The target is an acyltransferase from Hymenobacteraceae, possibly a single domain of the full protein. The binder, an antibody Fv, sits on a site made mostly of loops, with some strand and helix.

Target sequence: MKIIEPATTEQFEQYYRLRYQALREPWGQPEGSERLDDDASAIHAMLMNDAGEAVGVCRLHLNTLQEGQLRLMGIRKDQQGKQLGNKLIRYLEERARALGAERMTLEARDYAVNFYRRNGYEVVEKTYLLFGSIQHYRMAKQL

Starting design: VH: EVTLKESGPALVKPTQTLTLTCTFSGFSLSTSARYVGWIRQPPGKALEWLANIYLYFENKYNPSLKNRLTISKDTSKNQVVLTMTNMDPVDTATYYCARGISHILDVWGQGTMVTVSS VL: DIQMTQSPSSLSASVGDRVTITCLASEDIDNKLAWYQQKPGKAPKLLIYAASTLLSGVPSRFSGSGSGTDYTLTISSLQPEDFATYYCQQSNKTPWTFGGGTKVEIK

The predicted pose of the binder on its target:
């Protein structure tokens, strides 16, 4: 498996399809809800299997020149539980370091908090409820 | 050191097409998460955002100027080109290019004044 | 489009005064708010981004605050070089939009 940053129309189609399927479709959200206006100014990472299929996605943007934020981590359902999210986190943390970031933050869905803890993140506060049902927590890590 | 410089005509007649070039150094669009924005300012008036150009994403344009703006890039030359059609005296302004990262336009060019008159 | 309403449009102040400039957004902009200083004939210079973060090299007398729709730029002790026009700008949604500016003049 390898990580790429999407660059072609076909790669972005795979990227957004997985984001939708993992993070929007299970909660009945419409097609297009997986696209954010600020995606154009963020770094996107896509984990590819040897067959050229996307199995994981995540994005990074800078809240400040010193603080990066991970968002929209999604792992393909048949690939969950295989530690693949760790690869995306490590990749994007190195990208953030190269941009000068000194810390990372994210908004973890309640069921993912322990996953991010195992990656060195700590809960800072309880934040918001997505789609009326998904509790989120702000987590942070020093780089 | 990051610098940007706008170049192009100082005077354009109504209905003509304006072409401006932004030449920059100290960064590259081939480094993801960097982009170039264009902003203008009519004399004595507020700033107006025109467009952003990205390495891999569709360009973003101010919808009030849609169909008049085209933005292109030559990443090997560190240049971005803005084209604006059907110029009118109300388009008289100083035009700036600026480097973007995330939600920030952190370094601006000096600007170039473009006057549109018959 | 997100409208940015900046006030006052101008003010007169003396060296050493505390100056406060406000910026109201027509909807929540999630702290994606920048403040620029512009002197006549010069390009704008970024002072503050992400509502409250000073750009490196900007004097500590400048500060930004606010959230949601209401944002404030404060100059704690006005200096001669601070007489300029100040603009706020949102970058939450395209088209990115600027406030109308606040001209700070010597009293």
């Amino acid at each position: 498996m390898k990580i790429i940053e999407p660059a072609t129309t076909e790669q972005f189609e795979q990227y957004y399809r997985l984001r939708y399927q993992a993070l929007r479709e299970p909660w009945g959200q419409p097609e297009g809800s997986e696209r954010l206006d600020d995606d154009a100014s963020a770094i996107h990472a896509m984990l590819m299997n040897d067959a050229g299929e996307a199995v994981g996605v995540c994005r990074l943007h800078l809240n400040t020149l010193q603080e990066g934020q991970l968002r929209l981590m999604g792992i393909r359902k048949d690939q969950q539980g295989k530690q693949l999210g760790n690869k995306l986190i490590r990749y994007l943390e190195e990208r953030a370091r190269a941009l000068g970031a000194e810390r990372m933050t994210l908004e973890a869905r309640d069921y993912a908090v322990n996953f991010y803890r195992r990656n060195g993140y700590e809960v800072v506060e309880k934040t918001y409820l997505l789609f009326g049902s998904i509790q989120h927590y702000r987590m942070a890590k020093q780089l | 050191e990051v610098t940007l410089k706008e170049s192009g005509p100082a005077l354009v007649k109504p209905t003509q097409t304006l072409t401006l070039t932004c030449t920059f150094s100290g960064f590259s669009l081939s480094t993801s998460a960097r982009y170039v924005g264009w902003i203008r300012q009519p004399p004595g008036k507020a700033l107006e955002w025109l467009a952003n150009i990205y390495l891999y994403f569709e360009n973003k344009y101010n919808p009030s100027l849609k169909n008049r703006l085209t933005i292109s890039k030559d990443t090997s030359k560190n240049q971005v080109v803005l084209t604006m059609t059907n110029m009118d005296p109300v388009d008289t302004a100083t035009y700036y290019c600026a480097r973007g990262i995330s939600h920030i336009l952190d370094v601006w060019g000096q600007g170039t004044m473009v006057t549109v008159s018959s | 489009d997100i409208q940015m309403t900046q006030s006052p449009s101008s003010l007169s102040a003396s060296v050493g005064d505390r100056v406060t400039i406000t910026c109201l957004a027509s909807e929540d902009i999630d702290n994606k708010l920048a403040w620029y200083q512009q002197k006549p004939g010069k390009a704008p210079k970024l002072l503050i981004y992400a509502a409250s973060t000073l750009l490196s090299g900007v004097p500590s007398r400048f500060s930004g605050s606010g959230s949601g729709t209401d944002y404030t730029l404060t100059i704690s002790s006005l200096q001669p070089e601070d007489f300029a026009t100040y603009y706020c700008q949102q970058s939450n949604k395209t088209p990115w939009t600027f406030g109308g500016g606040t001209k700070v003049e010597i009293k």

Numbering is sequential along each chain. The target's site includes acidic loop residues from Asp37 to Asp39, the small Ala40 and Ser41, a stretch from His61 to Gln66, and helical Phe12, Arg95 and Leu99. All structures and outcomes here come from computation, with nothing measured in the lab.

Trial 1 combines heavy-chain Y56W and H103K with light-chain T94R, and is predicted to greatly diminish binding relative to the starting design. Heavy-chain Trp56 rests against target Ala7 and Phe12 as the tyrosine does, and light-chain Arg94 gains a salt bridge to target Asp37. However, heavy-chain Lys103 loses the histidine's hold on target Asp38, and heavy-chain Lys60 and Ser102 lose hydrogen bonds. No single swap can be blamed.

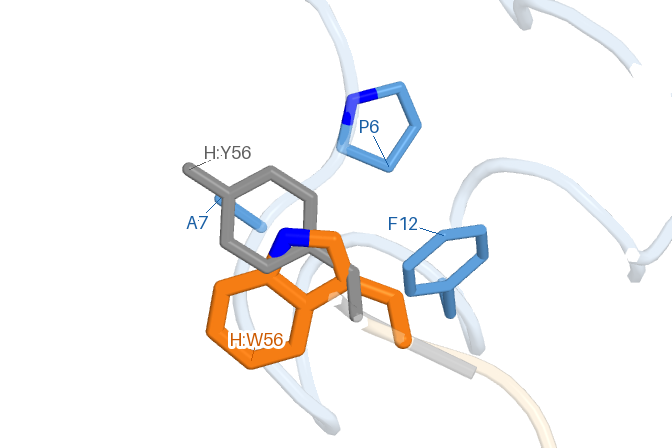
Heavy-chain Y56W, with the old side chain in gray, the new one in orange, and target Pro6, Ala7 and Phe12 in blue. Here and below, any dashes link polar atoms that lie close in one sampled model; the text follows the consensus of the predictions, so the two can differ.

Trial 2, heavy-chain S32A, leaves predicted binding about the same and is not kept. The serine in CDR-H1 hydrogen-bonds to target Glu5 and Arg95, which alanine only grazes. These bonds seem to add little, perhaps because water can replace them.

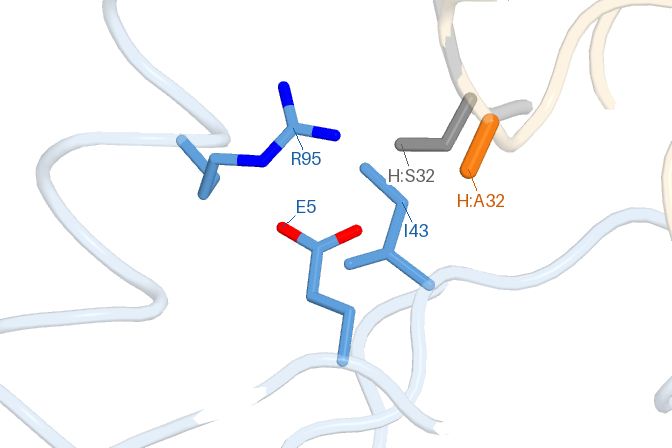
Heavy-chain S32A with target Glu5, Ile43 and Arg95.

In trial 3, heavy-chain S102N is predicted to diminish binding sharply. This CDR-H3 position still lies against target Leu62 and bonds to its backbone, but its own backbone no longer bonds to target Ser41. The larger amide may not fit without shifting the loop.

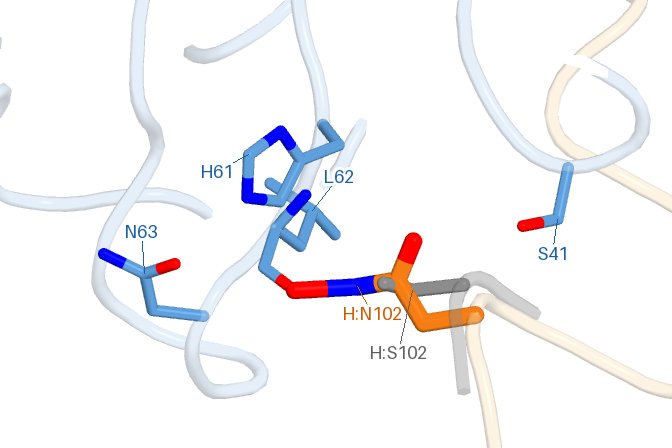
Heavy-chain S102N with target Ser41, His61, Leu62 and Asn63.

Trial 4, heavy-chain Y56N, is predicted to boost binding. The CDR-H2 tyrosine touches target Ala7 and Phe12, while asparagine keeps only Ala7. Elsewhere, heavy-chain Ser102 gains a hydrogen bond to target His61, heavy-chain His103 trades target Asp38 for the backbone of Asn63, and light-chain Lys32 forms a salt bridge with that aspartate. A smaller residue may let the surrounding loops settle better. This becomes the best design so far.

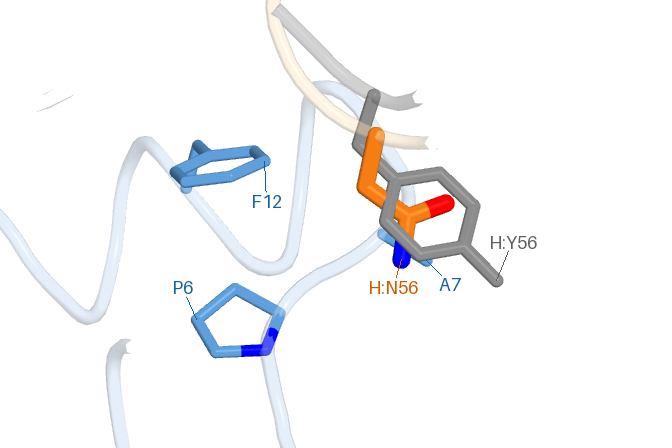
Heavy-chain Y56N with target Pro6, Ala7 and Phe12.

Trial 5 makes the swap I101V in the heavy chain and is predicted to diminish binding. Isoleucine in CDR-H3 presses against target Leu62, which the shorter valine scarcely reaches, and hydrogen bonds to target Asn63 and Asp37 disappear elsewhere. This hydrophobic patch appears to need the extra carbon.

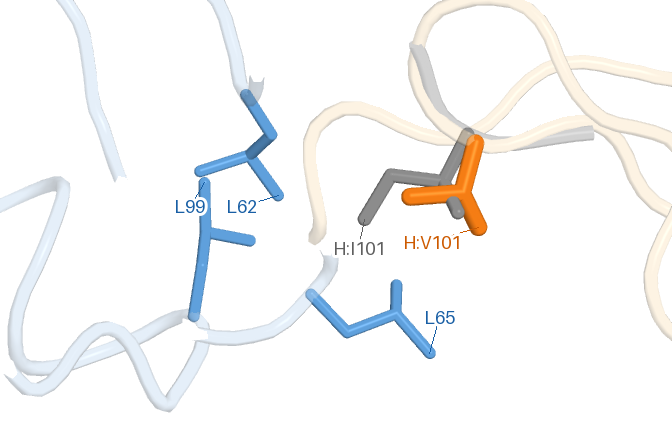
Heavy-chain I101V with target Leu62, Leu65 and Leu99.

Heavy-chain Y35R, in trial 6, is predicted to diminish binding as well. The CDR-H1 tyrosine leans on target Ser41, whereas arginine only brushes it, and CDR-H3 loses hydrogen bonds to target His61 and Asn63. A long, charged side chain may disturb that loop.

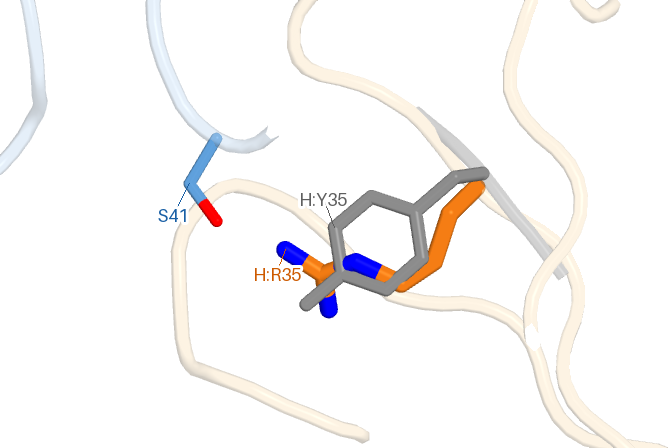
Heavy-chain Y35R with target Ser41.

Trial 7, heavy-chain K60Y, is predicted to greatly diminish binding. A salt bridge from CDR-H2 to target Asp37 gives way to contact with target Ala40, and light-chain Thr94 also loses its hydrogen bonds to the aspartate. A neutral ring is probably a poor substitute for lysine beside this acidic loop.

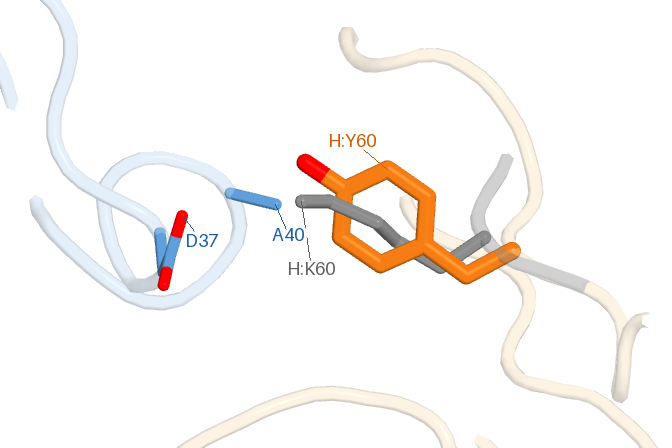
Heavy-chain K60Y with target Asp37 and Ala40.

With heavy-chain Y35L in trial 8, predicted binding is essentially unchanged, and the tyrosine stays. Leucine makes no lasting contact with the target, while the hydrogen bonds of CDR-H3 rearrange. The ring's contact with target Ser41 thus looks dispensable, suggesting that arginine's cost comes from its charge or length.

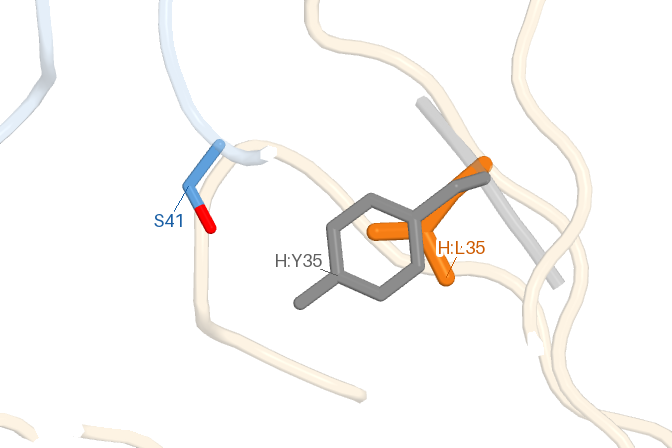
Heavy-chain Y35L with target Ser41.

Trial 9 repeats heavy-chain S102N, now alongside Y56N, and again it is predicted to diminish binding sharply. Asparagine keeps the contacts with target Leu62 and lies against His61, but the serine's hydrogen bonds to target Ser41 and His61 are gone. The same result in both backgrounds suggests a tight space suited to serine.

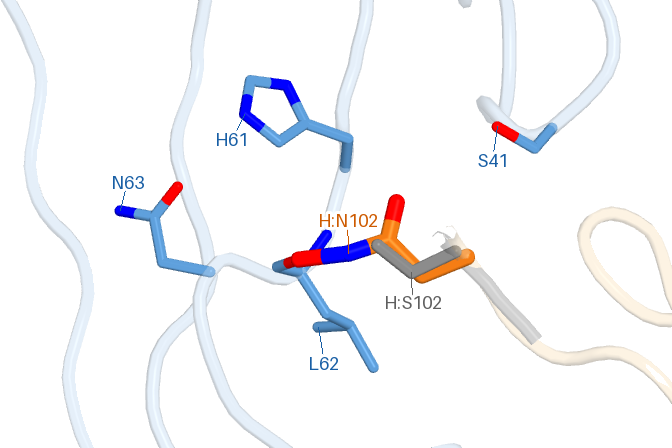
Heavy-chain S102N with target Ser41, His61, Leu62 and Asn63.

In trial 10, light-chain K32L is predicted to diminish binding. The CDR-L1 lysine forms a salt bridge with target Asp38, while leucine finds no stable partner, and CDR-H3 loses hydrogen bonds to target Ser41 and Asn63. Removing a positive charge near the acidic loop is a plausible cause.

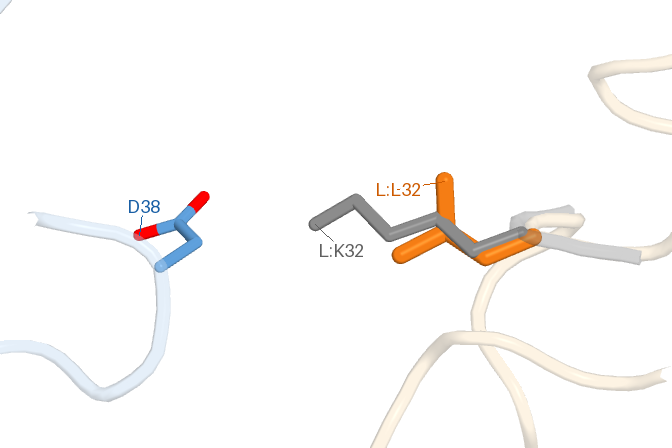
Light-chain K32L with target Asp38.

Trial 11, light-chain Y49H, is predicted to boost binding. At this framework position, both rings sit against target Thr64 and Leu65 and bond to the Leu65 backbone, so local contacts do not explain the gain. Farther away, heavy-chain Asn56, Phe57 and Ile101 pick up target Phe12, His44 and Leu99, respectively, while the hydrogen bond to target His61 and the salt bridge to target Asp38 lapse. The smaller ring may let the Fv sit differently. Y49H joins Y56N in the best design so far.

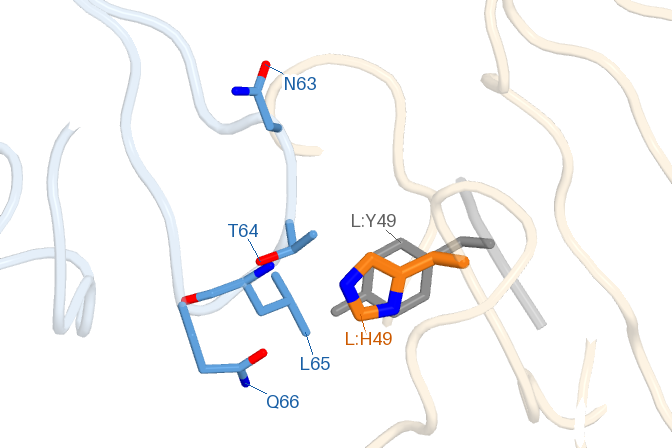
Light-chain Y49H with target Asn63, Thr64, Leu65 and Gln66.

Trial 12 brings heavy-chain T31I, A33G and R34Y into CDR-H1, a set that is predicted to boost binding. Tyr34 settles against target Leu99, which arginine hardly reaches. Gly33 gives up the alanine's packing against target Ile43, and Ile31, like threonine, only skims target Arg95. The backbone of heavy-chain Ser32 gains a hydrogen bond to that arginine. A ring against leucine is a plausible benefit, but no swap is tested alone. All three are carried forward.

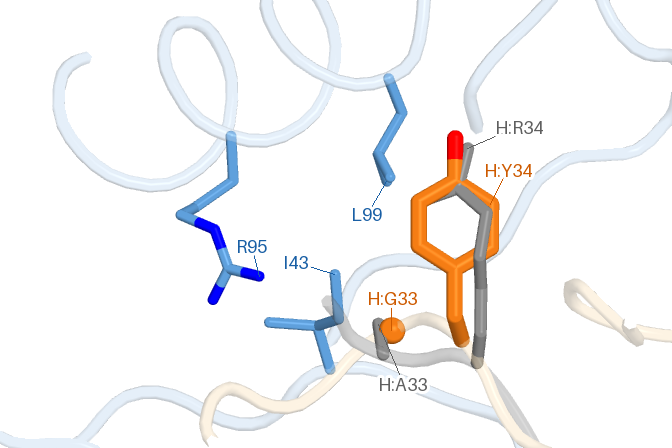
Heavy-chain A33G and R34Y with target Ile43, Arg95 and Leu99.

Heavy-chain G33A, Y54F and S102L make up trial 13, which is predicted to greatly diminish binding. Ala33 regains target Ile43, while Phe54 keeps target Ala40 but loses Ser41. Leu102 meets target Asp38 and His61 instead of Leu62, and has no hydroxyl to bond to the backbone there. This fits the earlier sensitivity of heavy-chain position 102, though the other swaps may contribute.

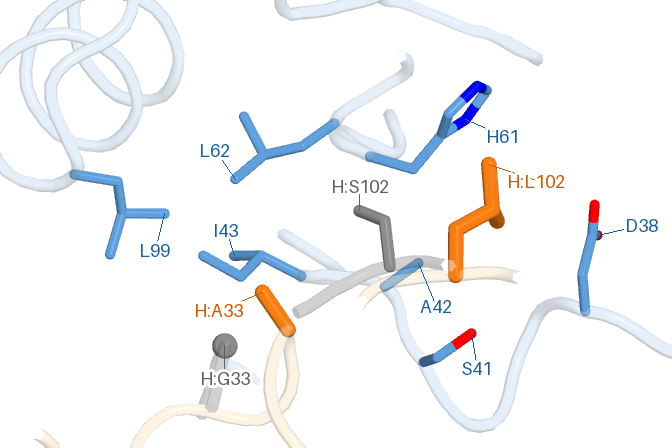
Heavy-chain S102L and G33A with target residues including Asp38, Ile43, His61 and Leu62.

Trial 14, heavy-chain G33N, Y34P and Y54N, is predicted to diminish binding steeply. Neither Asn33 nor Pro34 holds a contact, so the ring's packing against target Leu99 is gone. Asn54 only grazes target Ala40, where tyrosine covers both Ala40 and Ser41. The lost rings may be responsible, or replacing glycine and adding proline may distort CDR-H1.

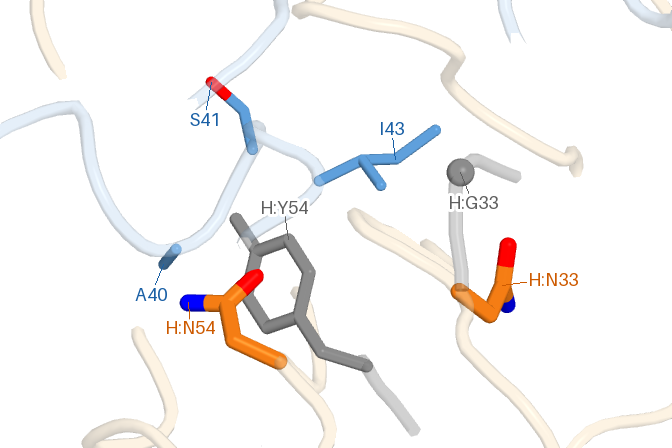
Heavy-chain Y54N and G33N with target Ala40, Ser41 and Ile43.

Light-chain T53S, in trial 15, makes no appreciable difference to predicted binding and is not adopted. Either residue in CDR-L2 touches target Thr64, so the threonine's methyl group seems unimportant.

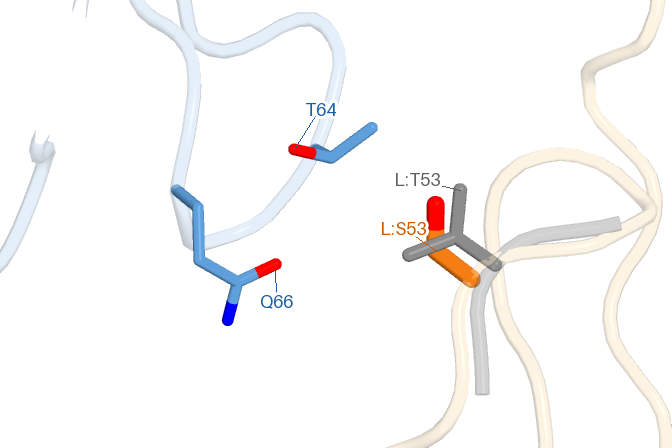
Light-chain T53S with target Thr64 and Gln66.

In trial 16, heavy-chain S32F is predicted to diminish binding. Hydrogen bonds to target Glu5 and Arg95 are replaced by a ring lying against the glutamate. Since alanine is tolerated in the starting design, hydrophobic bulk among charged residues may matter more than the missing hydroxyl.

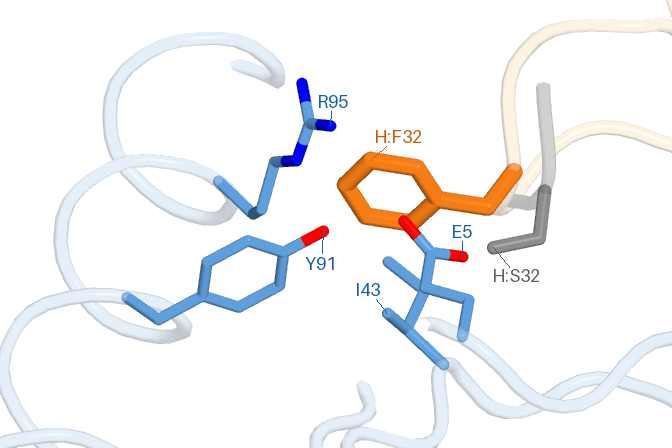
Heavy-chain S32F with target Glu5, Ile43, Tyr91 and Arg95.

Trial 17 combines heavy-chain Y54A, F57L and I104A, and is predicted to greatly diminish binding. Ala54 loses target Ala40 and Ser41, and Ala104 loses target Thr64 and Leu65. Leu57 merely brushes target Ala40, whereas phenylalanine nestles among target Phe12, Asp39, Ala40 and His44. Lost packing probably explains the drop, although each swap's share is unknown.

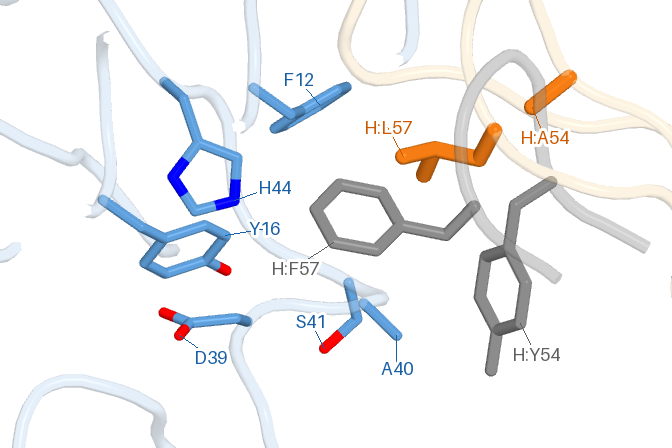
Heavy-chain F57L and Y54A with target Phe12, Tyr16, Asp39, Ala40, Ser41 and His44.

The best design overall comes from trial 12 and carries heavy-chain T31I, A33G, R34Y and Y56N with light-chain Y49H. Together these swaps are predicted to boost binding greatly over the start, and the interface is modelled with confidence.

Final design: VH: EVTLKESGPALVKPTQTLTLTCTFSGFSLSISGYYVGWIRQPPGKALEWLANIYLNFENKYNPSLKNRLTISKDTSKNQVVLTMTNMDPVDTATYYCARGISHILDVWGQGTMVTVSS VL: DIQMTQSPSSLSASVGDRVTITCLASEDIDNKLAWYQQKPGKAPKLLIHAASTLLSGVPSRFSGSGSGTDYTLTISSLQPEDFATYYCQQSNKTPWTFGGGTKVEIK

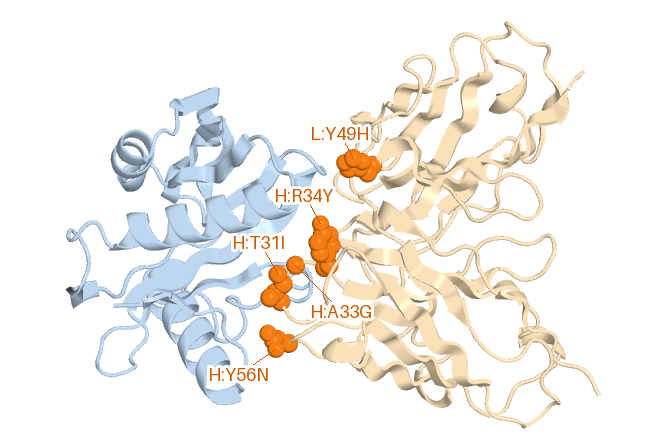
The final complex, with the target in pale blue, the binder in pale orange, and side chains that differ from the start as orange spheres.

Against this target, the predictions favor a close fit around target Leu62, with a small, hydrogen-bonding serine at heavy-chain position 102 and the full reach of isoleucine at 101. They also favor heavy-chain Lys60 and light-chain Lys32 near target Asp37 and Asp38, although neither salt bridge persists in the final model. Heavy-chain Asn56 and light-chain His49 each do better than the larger tyrosine.

On the evidence of combined swaps only, the predictions favor heavy-chain Tyr34 against target Leu99, heavy-chain Tyr54 and Phe57 around target Ala40, and heavy-chain Ile104 against target Thr64 and Leu65. There is room for alanine at heavy-chain position 32, leucine at heavy-chain 35 and serine at light-chain 53. The changes to avoid are added bulk at heavy-chain 102 or 32, arginine at heavy-chain 35, a shorter side chain at heavy-chain 101, hydrophobic replacements for either lysine, and trimming several packing residues at once.